# Nanobody mutations against an anti-sigma factor antagonist

The target, a Bacteroidales anti-sigma factor antagonist or possibly one domain of it: MEIEILKEDNKLRIIPKGRLDTSAATEFDSKVASAGEKIDTDVEIDCHELEYISSSGLRSFISILKKARENDKKVTVNGLTPQLKSIFDMTGFSKLFNI

The starting nanobody binder: QVQLQESGGGLVQAGGSLRLSCAASGSIDDYVTMGWYRQAPGKQRELVAAIFGDVYKIYANSVKGRFTISRDNAANTVYLQMNSLKPEDTAVYYCNVFILDPDDKFEPYWGQGTQVTVSS

The predicted pose of the binder on its target:
């Protein structure tokens, strides 16, 4: 799994690629933490290249949301495949992330 | 396997309150979301409220300000406090969980449902 993190003037863009399974979620969390102790910009999680997400991966998304909201920042999720969108709908994550 | 046992439904007059409970078997730390859905006769099942990892709560617009979801990790139980009940809240209420799955499968688990009837 590859993870691209882009810092822009007022946005942090996180681009997971491939399968965000249980082991990949650990690496994902580590790389996000390396971008800084706090998230002080709005965040976009760009899922156009995300093929699969585990429950651990969804928990990682919640962790990002928690950190961003501690600084009154928004997190958006876009680019989900229909299969992944169905998972977000069933779990209520679509409402949580304003999709 | 996860087993869910709902309780707390019943008949109540409009303006009244009920508290639903859903006890879940298995490990409490395995759950990604726990929540409540409802289905009125002739309608599709709809999300009422969900709680994500004890941190975030969401509500359907129709119940915001009246319903409160909470979780007791020690009892492995999720609650729905329903206040200011209206006849349109009449439905079968279902407990739902999604679990952490080391095999990366997302399957919802549903309770059997508990009837809530609100009379005018």
């Amino acid at each position: 799994m590859e993870i691209e993190i882009l810092k822009e003037d007022n946005k942090l863009r996180i681009i997971p690629k491939g399968r965000l399974d249980t082991s990949a979620a650990t690496e994902f969390d580590s790389k996000v933490a390396s971008a800084g102790e706090k998230i002080d910009t709005d965040v976009e999680i760009d899922c156009h290249e995300l093929e699969y997400i585990s429950s651990s991966g969804l928990r990682s998304f919640i962790s990002i949301l928690k950190k961003a909201r501690e600084n009154d920042k928004k997190v958006t999720v876009n680019g989900l495949t229909p299969q992944l969108k169905s998972i977000f709908d069933m779990t209520g994550f679509s409402k949580l992330f304003n999709i | 396997q996860v087993q869910l046992q709902e309780s707390g439904g019943g008949l109540v007059q409009a303006g009244g309150s009920l508290r639903l409970s859903c006890a879940a078997s298995g490990s409490i730390d395995d759950y990604v979301t726990m929540g409540w859905y409802r289905q009125a006769p002739g309608k599709q099942r709809e999300l009422v409220a969900a709680i994500f990892g004890d941190v975030y709560k969401i509500y359907a617009n129709s119940v915001k300000g009246r319903f409160t979801i909470s979780r007791d990790n020690a009892a492995n139980t999720v609650y729905l406090q329903m206040n200011s009940l209206k006849p349109e809240d009449t439905a079968v209420y279902y407990c739902n969980v999604f679990i952490l799955d080391p095999d990366d499968k997302f399957e919802p688990y549903w309770g059997q449902g508990t009837q809530v009837t609100v009379s005018s």

The site is a largely helical surface where the target's hydrophobic Leu58, Ile62, Met90, Phe93 and Leu96 lie alongside polar Tyr52, Ser55 and Arg59. Numbering is sequential along each chain, without an antibody numbering scheme. Each round mutates the template, the best binder so far. All structures and outcomes are computational predictions, and real binding may differ.

## 1. Leu100Gly and Lys105Tyr

Problem: Do Leu100Gly and Lys105Tyr improve the fit to the target?

Solution: No, predicted binding is unchanged, so the template stays. In CDR3, Leu100 rests against target Ser55 and Arg59, whereas glycine only grazes Ser55. Tyr105 trades lysine's faint contact with target Tyr52 for packing against Ile87, so a loss and a gain may cancel.

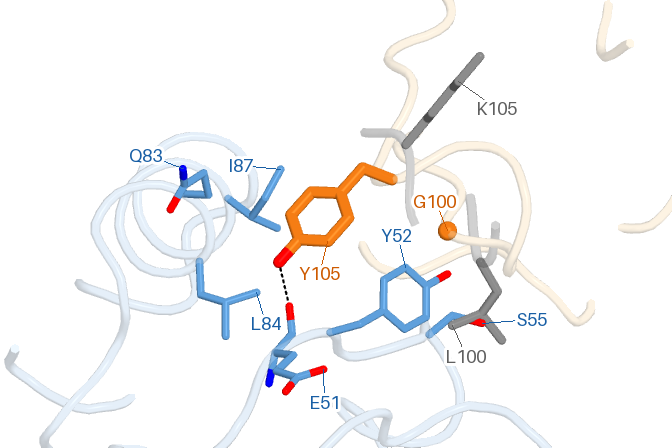
Leu100Gly and Lys105Tyr near target Tyr52, Ser55 and Ile87, with the old binder overlaid on the new pose, old side chains gray, new ones orange and target residues blue. These views use one predicted model apiece and draw its polar contacts as dashes; the discussion ignores those that don't recur across predictions.

## 2. Leu100Arg

Problem: Is there any binding benefit from Leu100Arg?

Solution: Neither benefit nor harm is predicted. Arginine gives up leucine's packing and merely brushes target Thr22, Ser55 and Ser56, suggesting that leucine contributes little here.

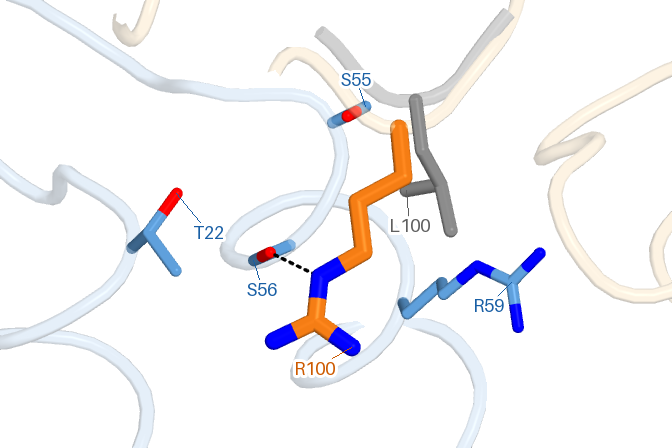
Leu100Arg with target Thr22, Ser55, Ser56 and Arg59.

## 3. Thr33Val

Problem: Does Thr33Val compromise binding relative to the template?

Solution: No, it is predicted to match it. Both similarly shaped side chains sit against target Thr91 and Phe93, so this CDR1 hydroxyl appears dispensable.

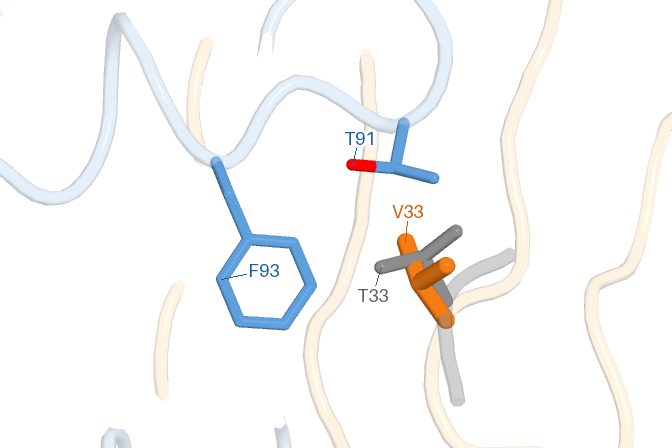
Thr33Val beside target Thr91 and Phe93.

## 4. Leu100His and Pro102Ser

Problem: Do Leu100His and Pro102Ser make the interface more complementary?

Solution: No, modelled binding stays level. His100 exchanges leucine's contacts for packing and a hydrogen bond with target Ser56, while binder Thr33 loses target Phe93. Neither residue at 102 consistently reaches the target.

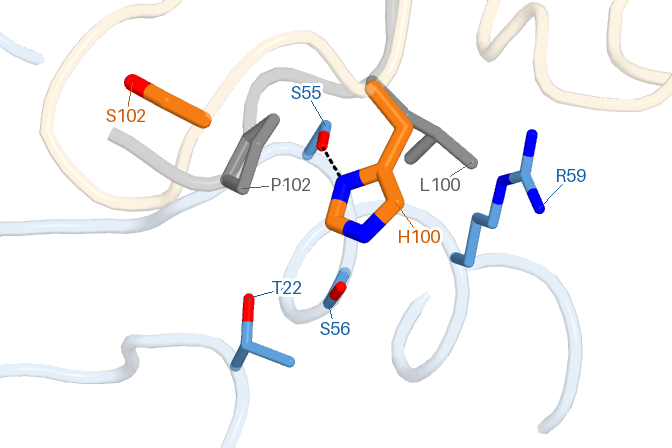
Leu100His and Pro102Ser with target Thr22, Ser55, Ser56 and Arg59.

## 5. Leu100Tyr

Problem: Does binding gain anything from Leu100Tyr?

Solution: No gain or loss is expected. The ring lies against target Thr22 and Ser56 instead of Ser55 and Arg59, apparently an even trade. The starting binder remains the template.

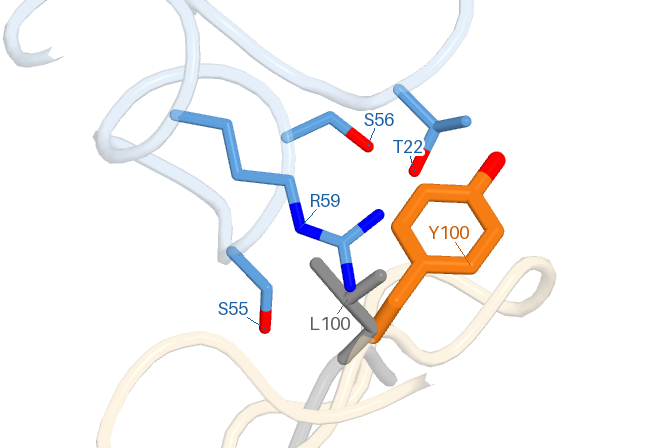
Leu100Tyr with target Thr22, Ser55, Ser56 and Arg59.

## 6. Ile58Tyr and Leu100Gln

Problem: Do Ile58Tyr and Leu100Gln compromise binding?

Solution: No, they are a predicted improvement, and both enter the template. Gln100 hydrogen-bonds to target Tyr52 and to Ser55's side chain and backbone, satisfying polar groups as leucine cannot. In CDR2, Tyr58 keeps isoleucine's contacts with target Lys95 and Leu96 but loses Gly92. Glutamine's bonds are a plausible explanation, though neither mutation is tested alone.

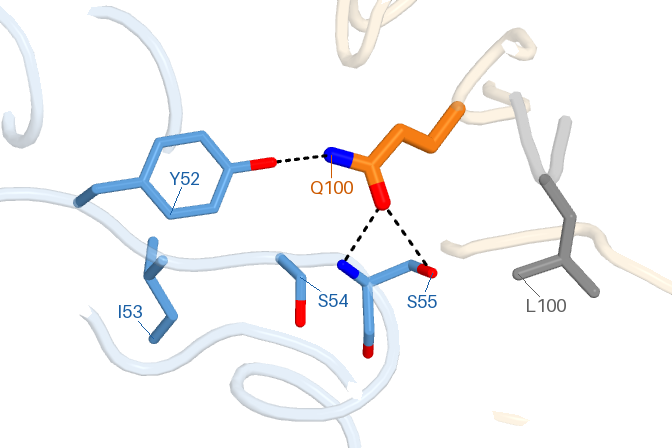
Leu100Gln with target Tyr52, Ile53, Ser54 and Ser55, the old binder overlaid on the new pose.

## 7. Phe52Ile and Phe98Leu

Problem: Do Phe52Ile and Phe98Leu improve complementarity?

Solution: No, predicted binding worsens, and both are dropped. In CDR2, Ile52 still meets target Gly92, Phe93 and Leu96 but lacks the ring's reach to Ile62. In CDR3, Leu98 retains phenylalanine's contacts with target Met90 and Thr91. Binder Tyr31 also loses its backbone hydrogen bond to target Arg59. Either mutation could be responsible.

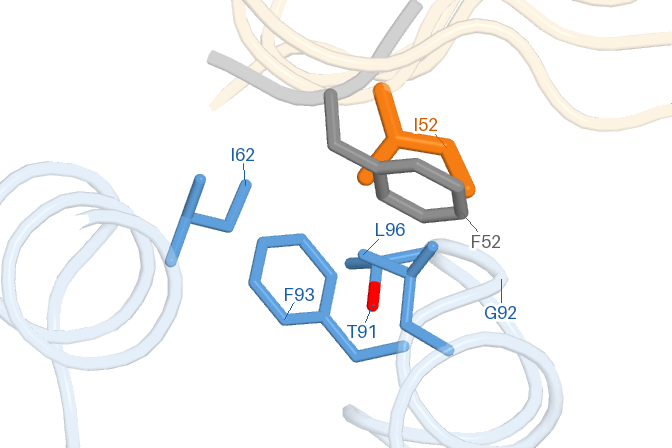
Phe52Ile among target Ile62, Thr91, Gly92, Phe93 and Leu96.

## 8. Asp104Gly

Problem: Is there any benefit from Asp104Gly?

Solution: Yes, a predicted benefit, and it joins the template. Glycine surrenders aspartate's hydrogen bond and packing with target Tyr52, while binder Val32 gains contact with target Thr91. These contacts do not clearly explain the result. Glycine may let CDR3 settle better, or avoid the cost of partly burying a charge.

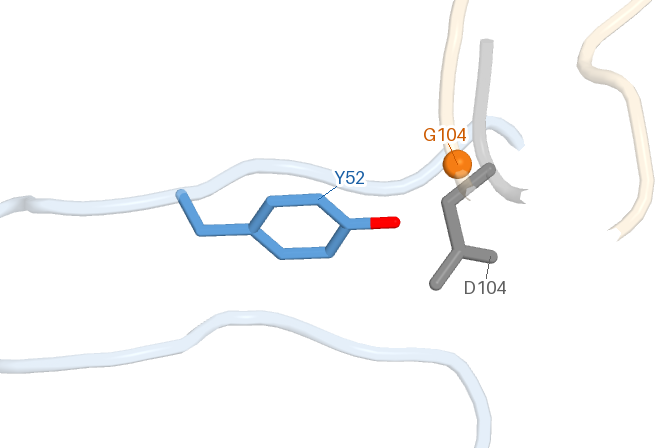
Asp104Gly beside target Tyr52.

## 9. Asp30Gly and Tyr31Asp

Problem: Do Asp30Gly and Tyr31Asp weaken binding?

Solution: No, the prediction matches the template, which stays. Asp31 keeps tyrosine's backbone hydrogen bond to target Arg59 and adds a salt bridge with it. Position 30 skims the target before and after. Water may compete with this CDR1 charge pair, limiting its value.

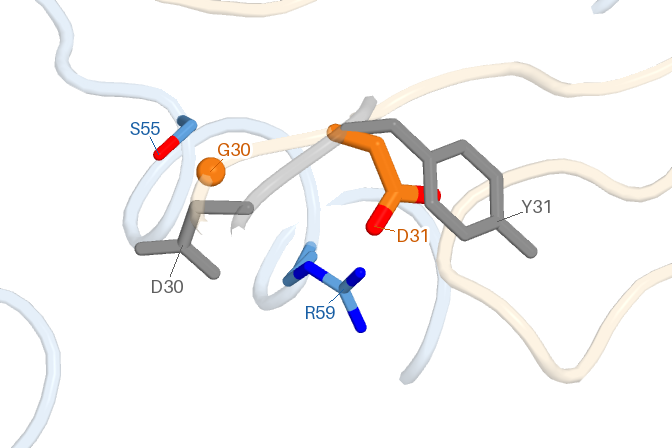
Tyr31Asp and Asp30Gly near target Ser55 and Arg59.

## 10. Asp30His and Phe98Leu

Problem: Do Asp30His and Phe98Leu improve the fit?

Solution: No, modelled binding worsens, and neither is kept. His30, like aspartate, makes only glancing contact, and Leu98 still meets target Met90 and Thr91. However, binder Val32 loses target Leu58 and Thr91, and binder Thr33 loses a hydrogen bond to Thr91's backbone. Phe98Leu also features in round 7's decline, which casts suspicion on it without isolating it.

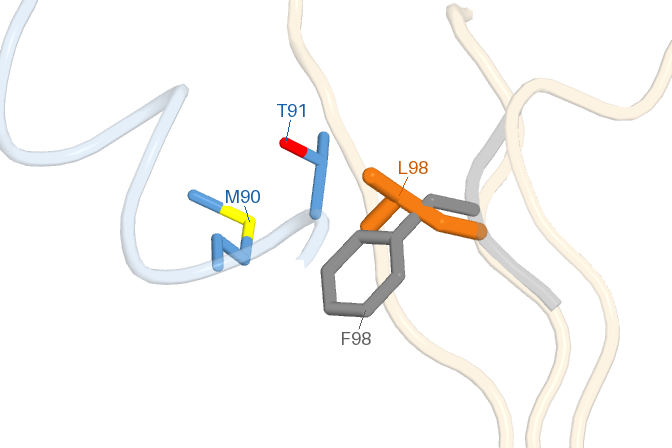
Phe98Leu beside target Met90 and Thr91.

## 11. Phe52Asn and Phe106Leu

Problem: Is there any benefit from Phe52Asn and Phe106Leu?

Solution: None. They are a large predicted liability and are discarded. Binder Phe52 covers target Ile62, Gly92, Phe93 and Leu96, while Phe106 in CDR3 covers target Ser54, Ser55, Leu58 and Ile87. The mutant cannot be placed reliably, so its contacts are unknown. Losing both rings probably removes important hydrophobic anchoring.

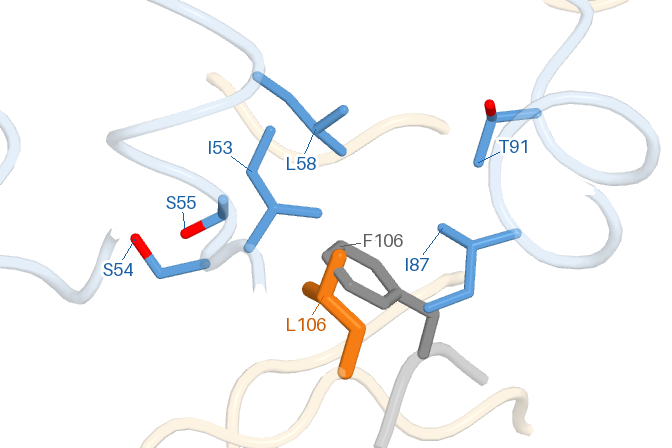
Phe106Leu with target Ile53, Ser54, Ser55, Leu58, Ile87 and Thr91.

## 12. Phe98Val

Problem: Does Phe98Val compromise binding?

Solution: No, it is a large predicted improvement and enters the template. Valine keeps the contacts with target Met90 and Thr91. Binder Tyr56 now reaches target Ile62 and binder Pro108 reaches Met90, although binder Val32 loses target Leu58. Valine may let neighbouring residues seat better, but the Phe98Leu rounds caution against assuming that smaller is always better.

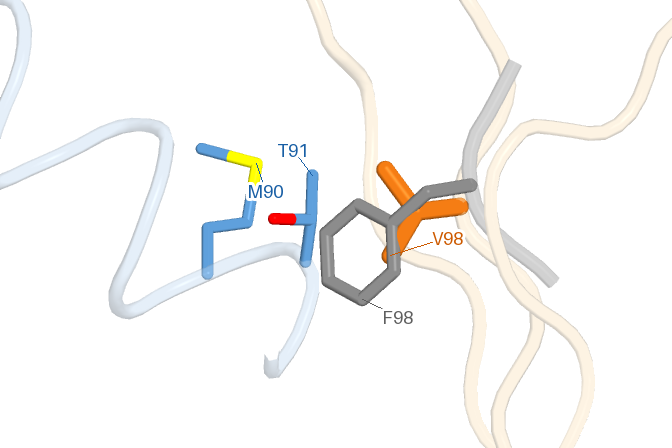
Phe98Val beside target Met90 and Thr91.

## 13. Tyr31Thr

Problem: Does Tyr31Thr improve complementarity?

Solution: No, predicted binding is unchanged, and the template stays. Position 31 loses its backbone hydrogen bond to target Arg59 and has no lasting contact left, suggesting that this bond matters little.

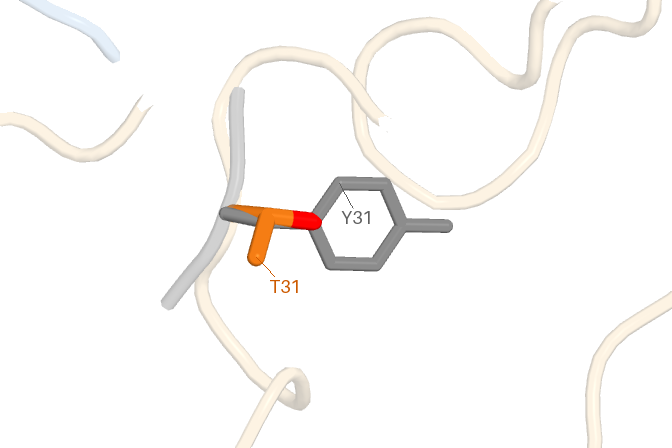
Tyr31Thr, with no target residue near enough to draw.

## 14. Gly53Pro and Asp54Leu

Problem: Does binding gain anything from Gly53Pro and Asp54Leu?

Solution: Yes, a gain is predicted, and both are carried forward. Gly53 only grazes the target, and Asp54 makes no consistent contact. Pro53 now nestles against target Arg59, Ile62 and Phe93, and Leu54 against Arg59, Ile62 and Ser63. The pair probably buries more nonpolar surface, and proline may stiffen CDR2, but their shares cannot be separated.

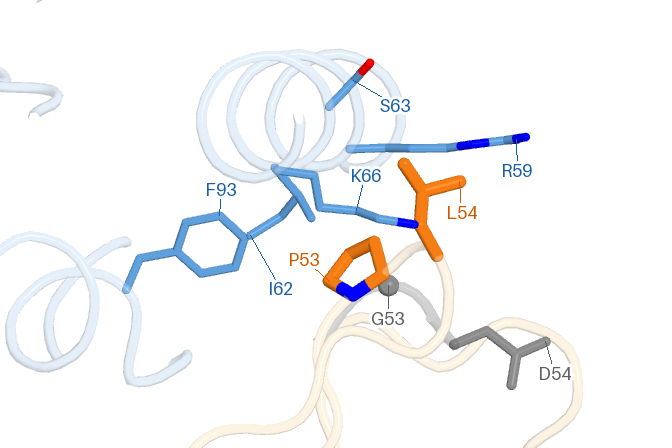
Gly53Pro and Asp54Leu with target Arg59, Ile62, Ser63, Lys66 and Phe93.

## 15. Val98Trp

Problem: Does Val98Trp compromise binding?

Solution: No, it is expected to match the template, so valine stays. Tryptophan keeps the packing against target Met90 and Thr91 and adds a hydrogen bond to Met90's backbone. Perhaps offsetting this, binder Tyr56 loses its hydrogen bond to target Arg69. Size alone does not explain the preferences at 98.

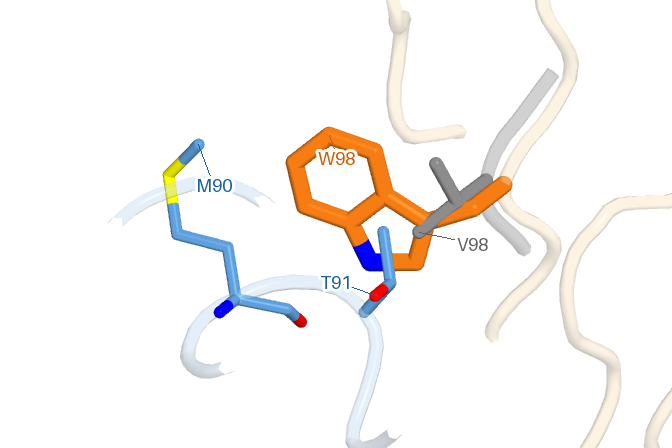
Val98Trp beside target Met90 and Thr91.

## 16. Pro53Arg and Val98Arg

Problem: Do Pro53Arg and Val98Arg improve the fit?

Solution: No, predicted binding worsens sharply, and both are rejected. Arg53 hydrogen-bonds to target Ser55's backbone but loses proline's contacts with Ile62 and Phe93 and sits near the like-charged Arg59. Binder Leu54 loses target Arg59 and Ile62. Arg98 keeps valine's contacts and hydrogen-bonds to target Met90's backbone. Repulsion and lost packing are likely causes, though charge at 98 may also cost.

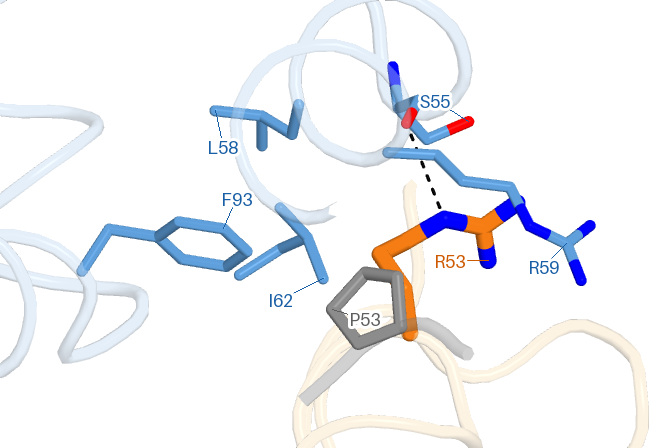
Pro53Arg with target Ser55, Leu58, Arg59, Ile62 and Phe93.

## 17. Gln100Glu and Pro108Ala

Problem: Is there any benefit from Gln100Glu and Pro108Ala?

Solution: No benefit and no harm are predicted, so neither is adopted. Glu100 keeps glutamine's hydrogen bonds to target Ser55 but loses Tyr52 and Ser54. Ala108, like proline, touches target Met90. The retained contacts appear sufficient.

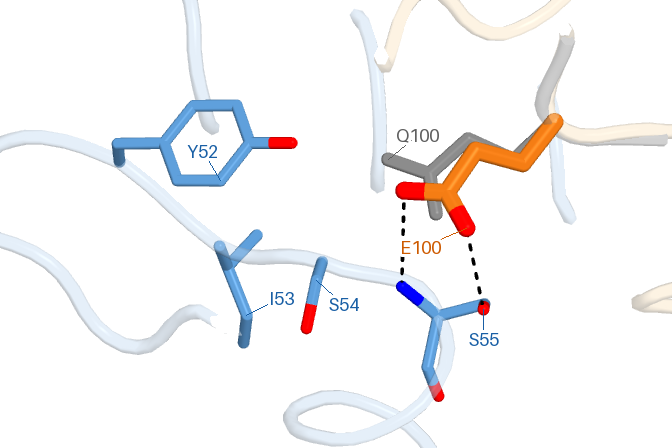
Gln100Glu with target Tyr52, Ile53, Ser54 and Ser55.

## 18. Tyr58His and Phe106Tyr

Problem: Do Tyr58His and Phe106Tyr weaken binding?

Solution: No, modelled binding matches the template, which stays. His58 keeps target Leu96 but loses Lys95. Tyr106 preserves the ring's packing against target Leu58 and Ile87, adds Met90, and hydrogen-bonds to the backbone from Ile53 to Ser55. Those bonds may only repay the cost of burying a hydroxyl, or offset the loss at 58.

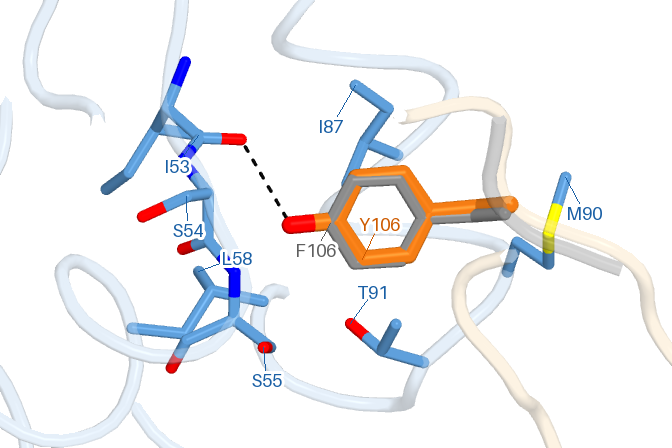
Phe106Tyr with target Ile53, Ser54, Ser55, Leu58, Ile87, Met90 and Thr91.

## 19. Asp101Asn

Problem: Does Asp101Asn improve complementarity?

Solution: No, predicted binding is unchanged, and it is not kept. Neither residue at this CDR3 position holds a contact with the target, so the charge probably matters little.

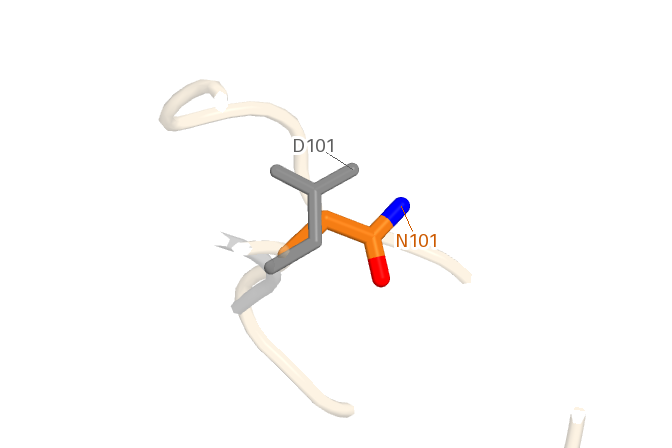
Asp101Asn, with no target residue near enough to draw.

## What the predictions favor

The best design carries Gly53Pro, Asp54Leu, Ile58Tyr, Phe98Val, Leu100Gln and Asp104Gly. It has a confidently modelled interface and is predicted to bind far better than the start.

Its sequence: QVQLQESGGGLVQAGGSLRLSCAASGSIDDYVTMGWYRQAPGKQRELVAAIFPLVYKYYANSVKGRFTISRDNAANTVYLQMNSLKPEDTAVYYCNVVIQDPDGKFEPYWGQGTQVTVSS

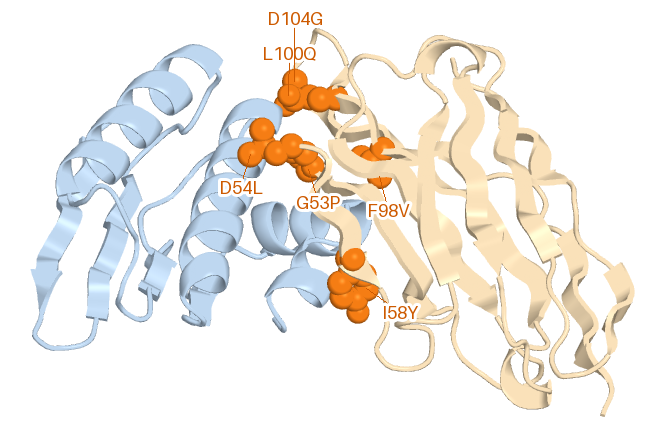
The final complex, with the target pale blue, the binder pale orange and side chains that differ from the start as orange spheres.

The predictions favor broad hydrophobic coverage from CDR2. Binder Phe52, Pro53 and Leu54 gather around target Ile62, while the rings of binder Tyr56 and Tyr58 join Phe52 against target Leu96. In CDR3, they favor an aromatic ring at 106 against target Leu58 and Ile87, and valine or tryptophan at 98 against target Met90 and Thr91. Glutamine or glutamate at 100 suits target Ser55, and glycine is preferred to aspartate at 104. Binder positions 31, 101 and 102 appear tolerant.

The changes to avoid are all seen in paired mutations: losing the ring at 52, especially along with that at 106, leucine at 98, and arginines at 53 and 98, the former beside target Arg59. Extra hydrogen bonds or salt bridges do not by themselves ensure better predicted binding.